Antibody Fv variants against an IS605 OrfB family transposase

The starting design was an antibody Fv modelled against a lysine-rich helical surface and an adjoining loop of the IS605 OrfB family transposase from Desulfurococcus amylolyticus. All structures and binding changes described here were predicted, not measured.

Target sequence: MITLHLTTCSEGSDEKIIEFLKLFRDATQIVVNRIWSLDTIPSMKTLHKMFYKELRVYGFRAHHAKHVYSYARAIVKSARKRNSKKPILRKLTARIDRYDYKLDLESRTLILKLHNGYDARLSC

Starting design: VH: EVQLVESGGGLVQPGGSLRLSCAASGFTFRDYWMHWVRQAPGKGLEWVASIYIRTGDTYYADSVKGRFTISADTSKNTAYLQMNSLRAEDTAVYYCARDSDDGPGGFDYWGQGTLVTVSS VL: DIQMTQSPSSLSASVGDRVTITCRASQSIDGFLAWYQQKPGKAPKLLIYSASSLQSGVPSRFSGSRSGTDFTLTISSLQPEDFATYYCQQIYSVEDTFGQGTKVEIK

Numbering is sequential along each chain. Binder residues are marked VH or VL, and unmarked residues belong to the target. VH Trp33 lay against Lys45, His48 and Lys49, while VL Phe32 and VL Tyr92 sat over Thr46 and its neighbours. VL Asp96, VH Asp99, VH Asp101 and VH Asp57 formed salt bridges with Lys45, Lys49, Lys53 and Lys66, respectively.

1. Phenylalanine in place of VH Tyr59, threonine in place of VH Asp99 and lysine in place of VH Asp101 made predicted binding far weaker. The tyrosine had rested on Lys45, and the aspartates had paired with Lys49 and Lys53. The variant could not be placed reliably, plausibly because CDR-H3 now offered positive charge to a positive surface.

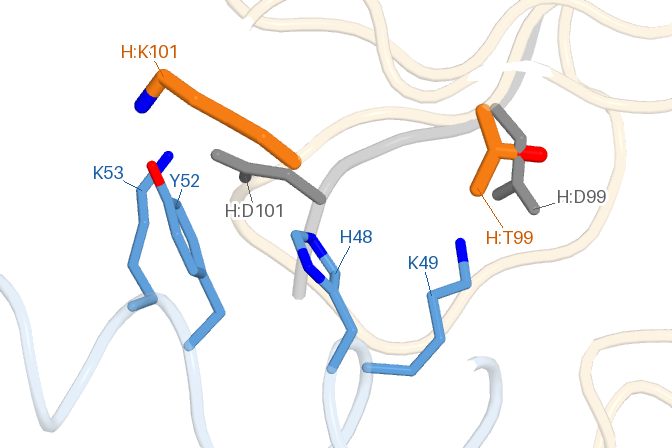
Lysine in place of VH Asp101 and threonine in place of VH Asp99, overlaid on the earlier pose near Lys49 and Lys53, with old side chains gray, new ones orange and target residues blue. These views use one predicted model apiece and draw its polar contacts as dashes; the text goes by what most predictions agree on, which may be fewer bonds.

2. With serine in place of both VH Arg54 and VH Asp102, and asparagine in place of VL Val94, computed binding went up. Neither serine held a steady contact, and VL Asn94 kept the backbone hydrogen bond to Lys45. Removing the arginine may have relieved repulsion from Arg56, though no swap was tested alone. This became the current lead.

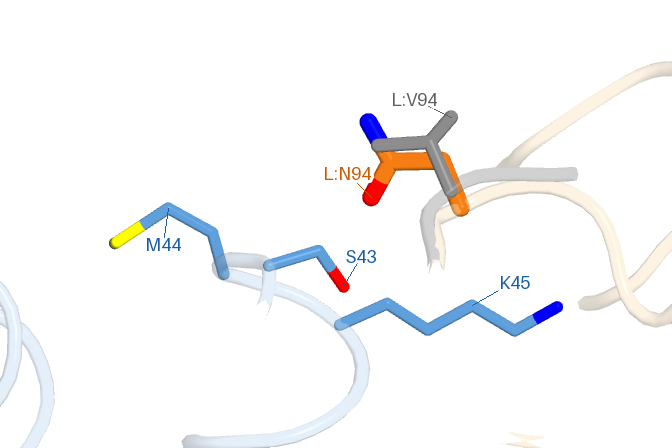
Asparagine in place of VL Val94, beside Ser43, Met44 and Lys45.

3. Leucine in place of VL Phe32 and aspartate in place of VL Tyr92 gave a far poorer predicted binder. The aromatic residues had covered Leu38, Pro42, Thr46 and Met50. No dependable pose emerged, but a smaller side chain and a charged one probably suited this largely nonpolar patch badly.

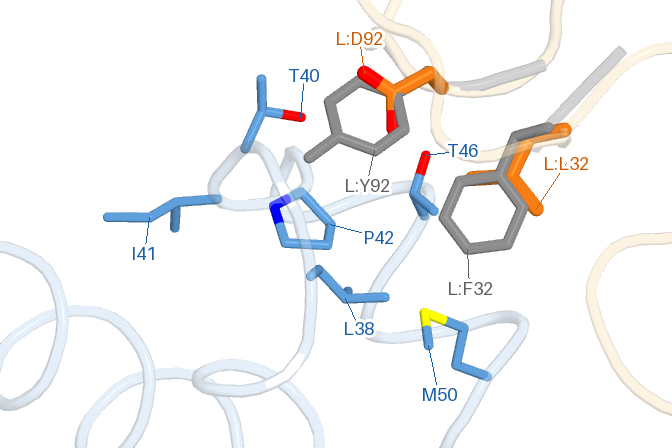
Aspartate in place of VL Tyr92 and leucine in place of VL Phe32, near Pro42, Thr46 and Met50.

4. Alanine in place of VH Ser50 and leucine in place of VH Tyr59 were expected to reduce affinity greatly. Both original residues had held Lys45, the serine by a hydrogen bond and the tyrosine by lying alongside it. Alanine cannot make that bond and leucine has no flat ring, which may explain why the pose became uncertain.

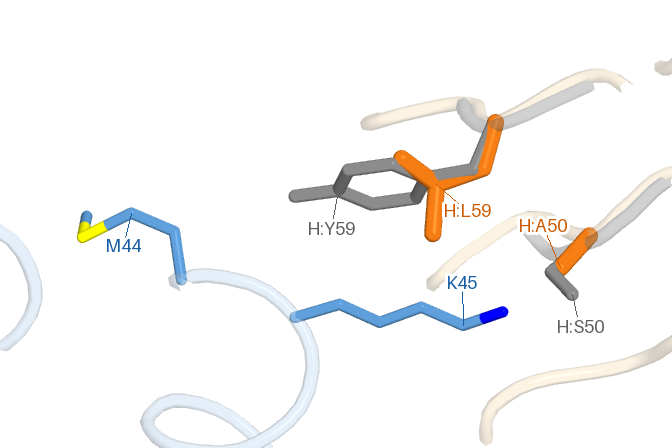
Leucine in place of VH Tyr59 and alanine in place of VH Ser50, overlaid on the earlier pose by Met44 and Lys45.

5. With isoleucine in place of VH Thr55 and alanine in place of VL Phe32, computed binding went down sharply. The threonine had touched the target's Tyr52, and the phenylalanine had spanned Leu38, Thr46 and Met50. The new contacts were unresolved, but alanine would probably leave that patch uncovered.

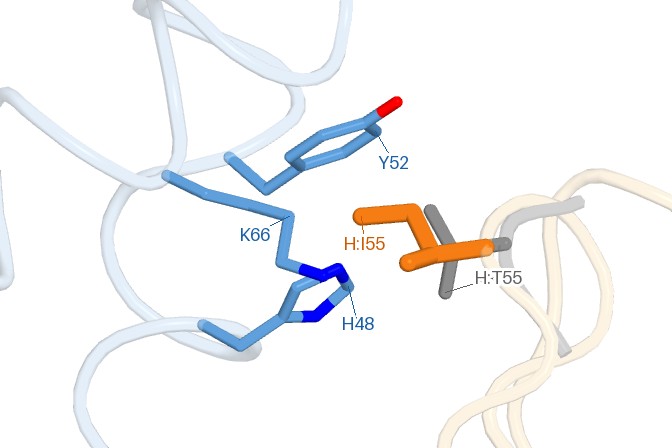
Isoleucine in place of VH Thr55, overlaid on the earlier pose near the target's His48, Tyr52 and Lys66.

6. Threonine in place of both VH Pro104 and VL Asn94, with tyrosine in place of VL Asp30, made predicted binding weaker. VH Thr104 lost the proline's contact with Met50, while VL Thr94 kept the backbone bond to Lys45. The tyrosine still met Leu38 but lacked the aspartate's hydrogen bonds to Asp39 and Thr40. The salt bridge from framework VL Arg66 to Asp39 also disappeared, suggesting a looser hold on the target loop.

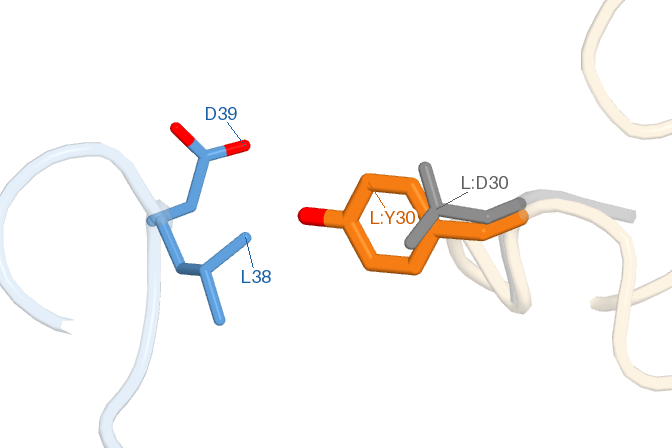
Tyrosine in place of VL Asp30 near Leu38 and Asp39, with the old binder overlaid on the new pose.

7. Serine in place of VH Pro104, tryptophan in place of VL Asp30 and aspartate in place of VL Asn94 produced a much poorer predicted binder. These positions had met Met50, the loop around Asp39, and Lys45, respectively. Tryptophan may have crowded the loop, but without a trustworthy pose the cause stayed open.

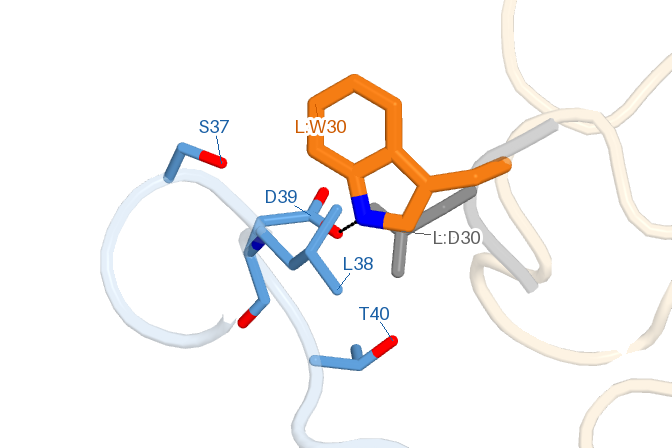
Tryptophan in place of VL Asp30, beside Leu38, Asp39 and Thr40.

8. Asparagine in place of VH Tyr52 and leucine in place of VL Tyr92 sent computed binding far down. The VH ring had leaned on the target's His48 and Tyr52, and the VL tyrosine had engaged Thr40 through Ser43. Losing aromatic surface on both chains may be why the Fv found no clear position.

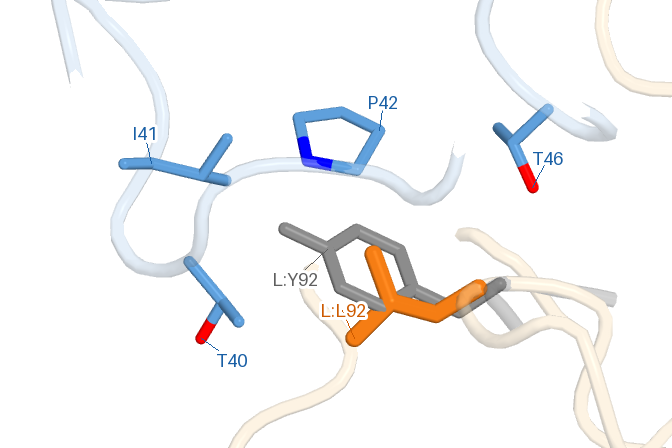
Leucine in place of VL Tyr92, near Thr40, Ile41, Pro42 and Thr46.

9. Glutamate in place of VH Ser50, tyrosine in place of VL Phe32 and threonine in place of VL Ser93 left predicted binding much weaker. VL Ser93 had only grazed the target, and the new pose was unreliable. Glutamate may have been too long for the serine's space beside Lys45 despite its complementary charge, or the tyrosine hydroxyl may have fitted poorly near Leu38 and Met50.

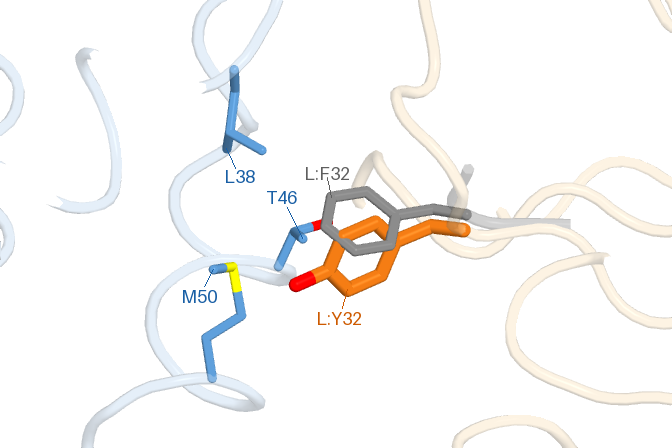
Tyrosine in place of VL Phe32, overlaid on the earlier pose by Leu38, Thr46 and Met50.

10. Proline in place of both VH Ile53 and VH Gly103, with phenylalanine in place of VL Tyr92, was expected to enhance affinity. The phenylalanine traded the hydroxyl's hydrogen bonds for close packing against Thr40 and Ile41, keeping its backbone bonds to Ser43 and Thr46. Neither proline made a lasting contact, though they may have stiffened their loops. All three swaps were carried forward.

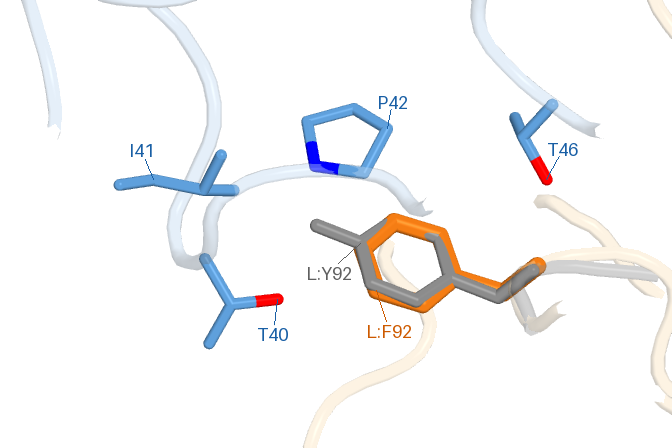
Phenylalanine in place of VL Tyr92, near Thr40, Ile41, Pro42 and Thr46.

11. With serine in place of VH Tyr52, glutamate in place of VH Tyr59 and tryptophan in place of VL Asp30, computed binding went down steeply. No reliable pose remained. The tyrosines had lined the target helix from Lys45 to Tyr52, so lost ring contacts were a plausible cause, as was added bulk near Asp39.

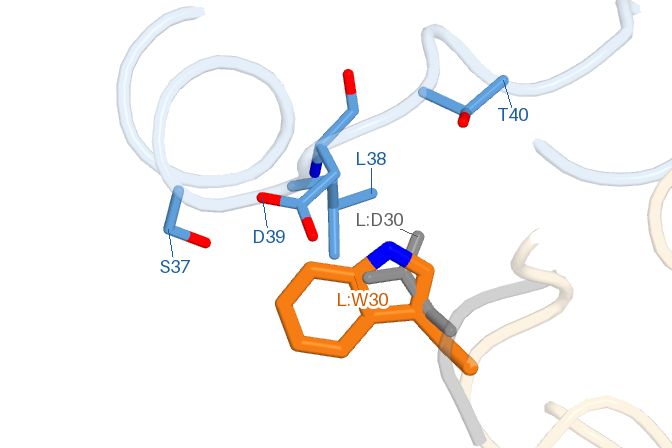
Tryptophan in place of VL Asp30, with Ser37 through Thr40.

12. Glycine in place of VH Ser102, serine in place of VH Pro104 and valine in place of VL Asn94 yielded a far poorer predicted binder. Its placement was uncertain. Valine could not supply the side-chain hydrogen bonds that the asparagine by now made to Ser43 and Lys45, but the starting design had tolerated it, so a more flexible CDR-H3 may have contributed.

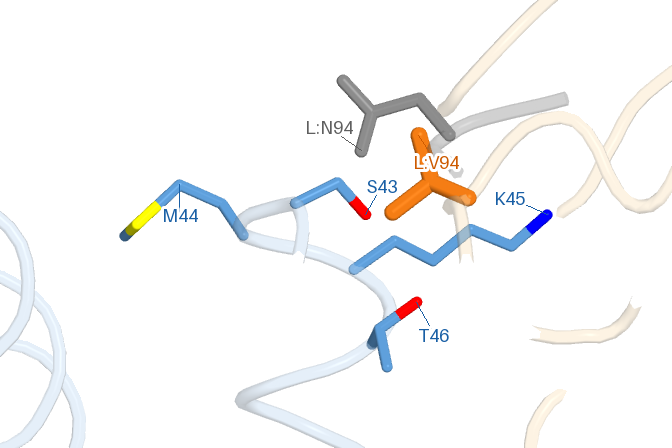
Valine in place of VL Asn94, overlaid on the earlier pose by Ser43 through Thr46.

13. Serine in place of VH Pro104 and asparagine in place of VL Asp30 made predicted binding stronger. Asparagine kept the contact with Leu38 and the hydrogen bond to the Asp39 backbone while removing a negative charge beside that acidic residue. This relief may have outweighed losing the proline's contact with Met50, although the swaps were not separated. Both entered the current lead.

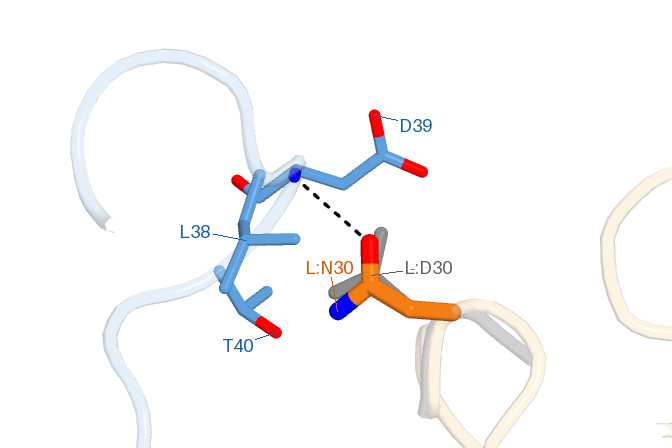
Asparagine in place of VL Asp30, beside Leu38, Asp39 and Thr40.

14. Aspartate in place of both VH Trp33 and VL Ile91, with tryptophan in place of VL Phe92, was expected to reduce affinity severely. VL Asp91 gained a salt bridge with Lys49, and VL Trp92 kept most of the phenylalanine's contacts. VH Asp33 still hydrogen-bonded to His48 but lost the broad contact across Lys45, His48 and Lys49, which seemed the likeliest cost.

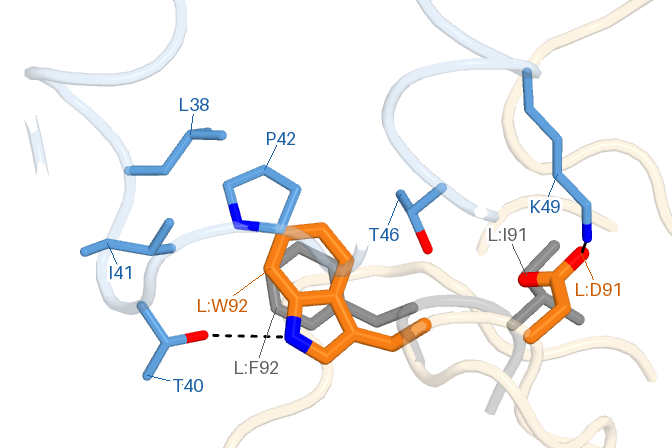
Tryptophan in place of VL Phe92 and aspartate in place of VL Ile91, near Thr40, Pro42, Thr46 and Lys49.

15. With tyrosine in place of both VH Asp57 and VH Asp99, and glutamate in place of VL Asn94, computed binding went down. The tyrosines lay against Lys66 and Lys49 where salt bridges had been, and the glutamate retained only the backbone bond to Lys45. Ring contacts apparently did not make up for the lost polar pairings.

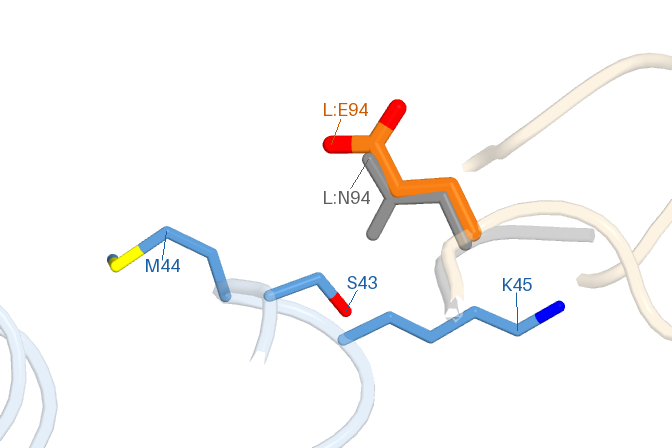
Glutamate in place of VL Asn94, beside Ser43, Met44 and Lys45.

16. Tyrosine in place of both VL Asn30 and VL Phe92 gave a poorer predicted binder. Both tyrosines hydrogen-bonded to the target loop's backbone, but VL Ser28 lost its bonds to Asp39 and Thr40. As in step 6, the VL Arg66 salt bridge vanished, suggesting that a ring at VL position 30 disturbed its neighbours.

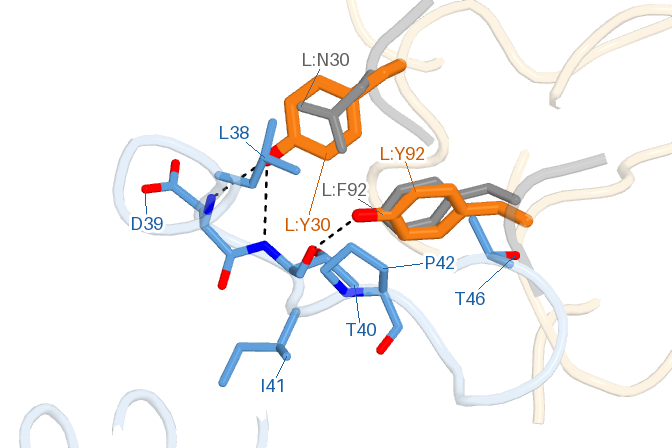
Tyrosine in place of VL Phe92 and VL Asn30, near Leu38 through Pro42.

The best design came from step 13 and was a far better predicted binder than the start. It carried VH Pro53, VH Ser54, VH Ser102, VH Pro103, VH Ser104, VL Asn30, VL Phe92 and VL Asn94.

Final design: VH: EVQLVESGGGLVQPGGSLRLSCAASGFTFRDYWMHWVRQAPGKGLEWVASIYPSTGDTYYADSVKGRFTISADTSKNTAYLQMNSLRAEDTAVYYCARDSDSPSGGFDYWGQGTLVTVSS VL: DIQMTQSPSSLSASVGDRVTITCRASQSINGFLAWYQQKPGKAPKLLIYSASSLQSGVPSRFSGSRSGTDFTLTISSLQPEDFATYYCQQIFSNEDTFGQGTKVEIK

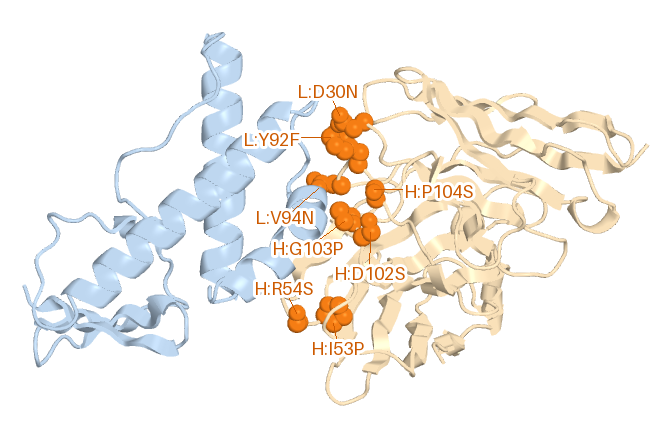
The final complex, with the target pale blue, the binder pale orange and side chains that differ from the start as orange spheres.

Because swaps always came in groups, the preferences at single positions remain inferences. The predictions favored an aromatic core: VH Trp33, VH Tyr52 and VH Tyr59 along the helix, VL Phe32 over Thr46 and Met50, and VL Phe92 against the loop. Around it, they favored aspartates at VH 57, VH 99, VH 101 and VL 96 to meet the lysines, and compact, neutral hydrogen-bonding residues in VH Ser50, VL Asn30 and VL Asn94. They disfavored shrinking the aromatic residues, giving up the salt bridges, putting a large ring at VL position 30, and setting like charges beside Asp39, Lys53 or Arg56.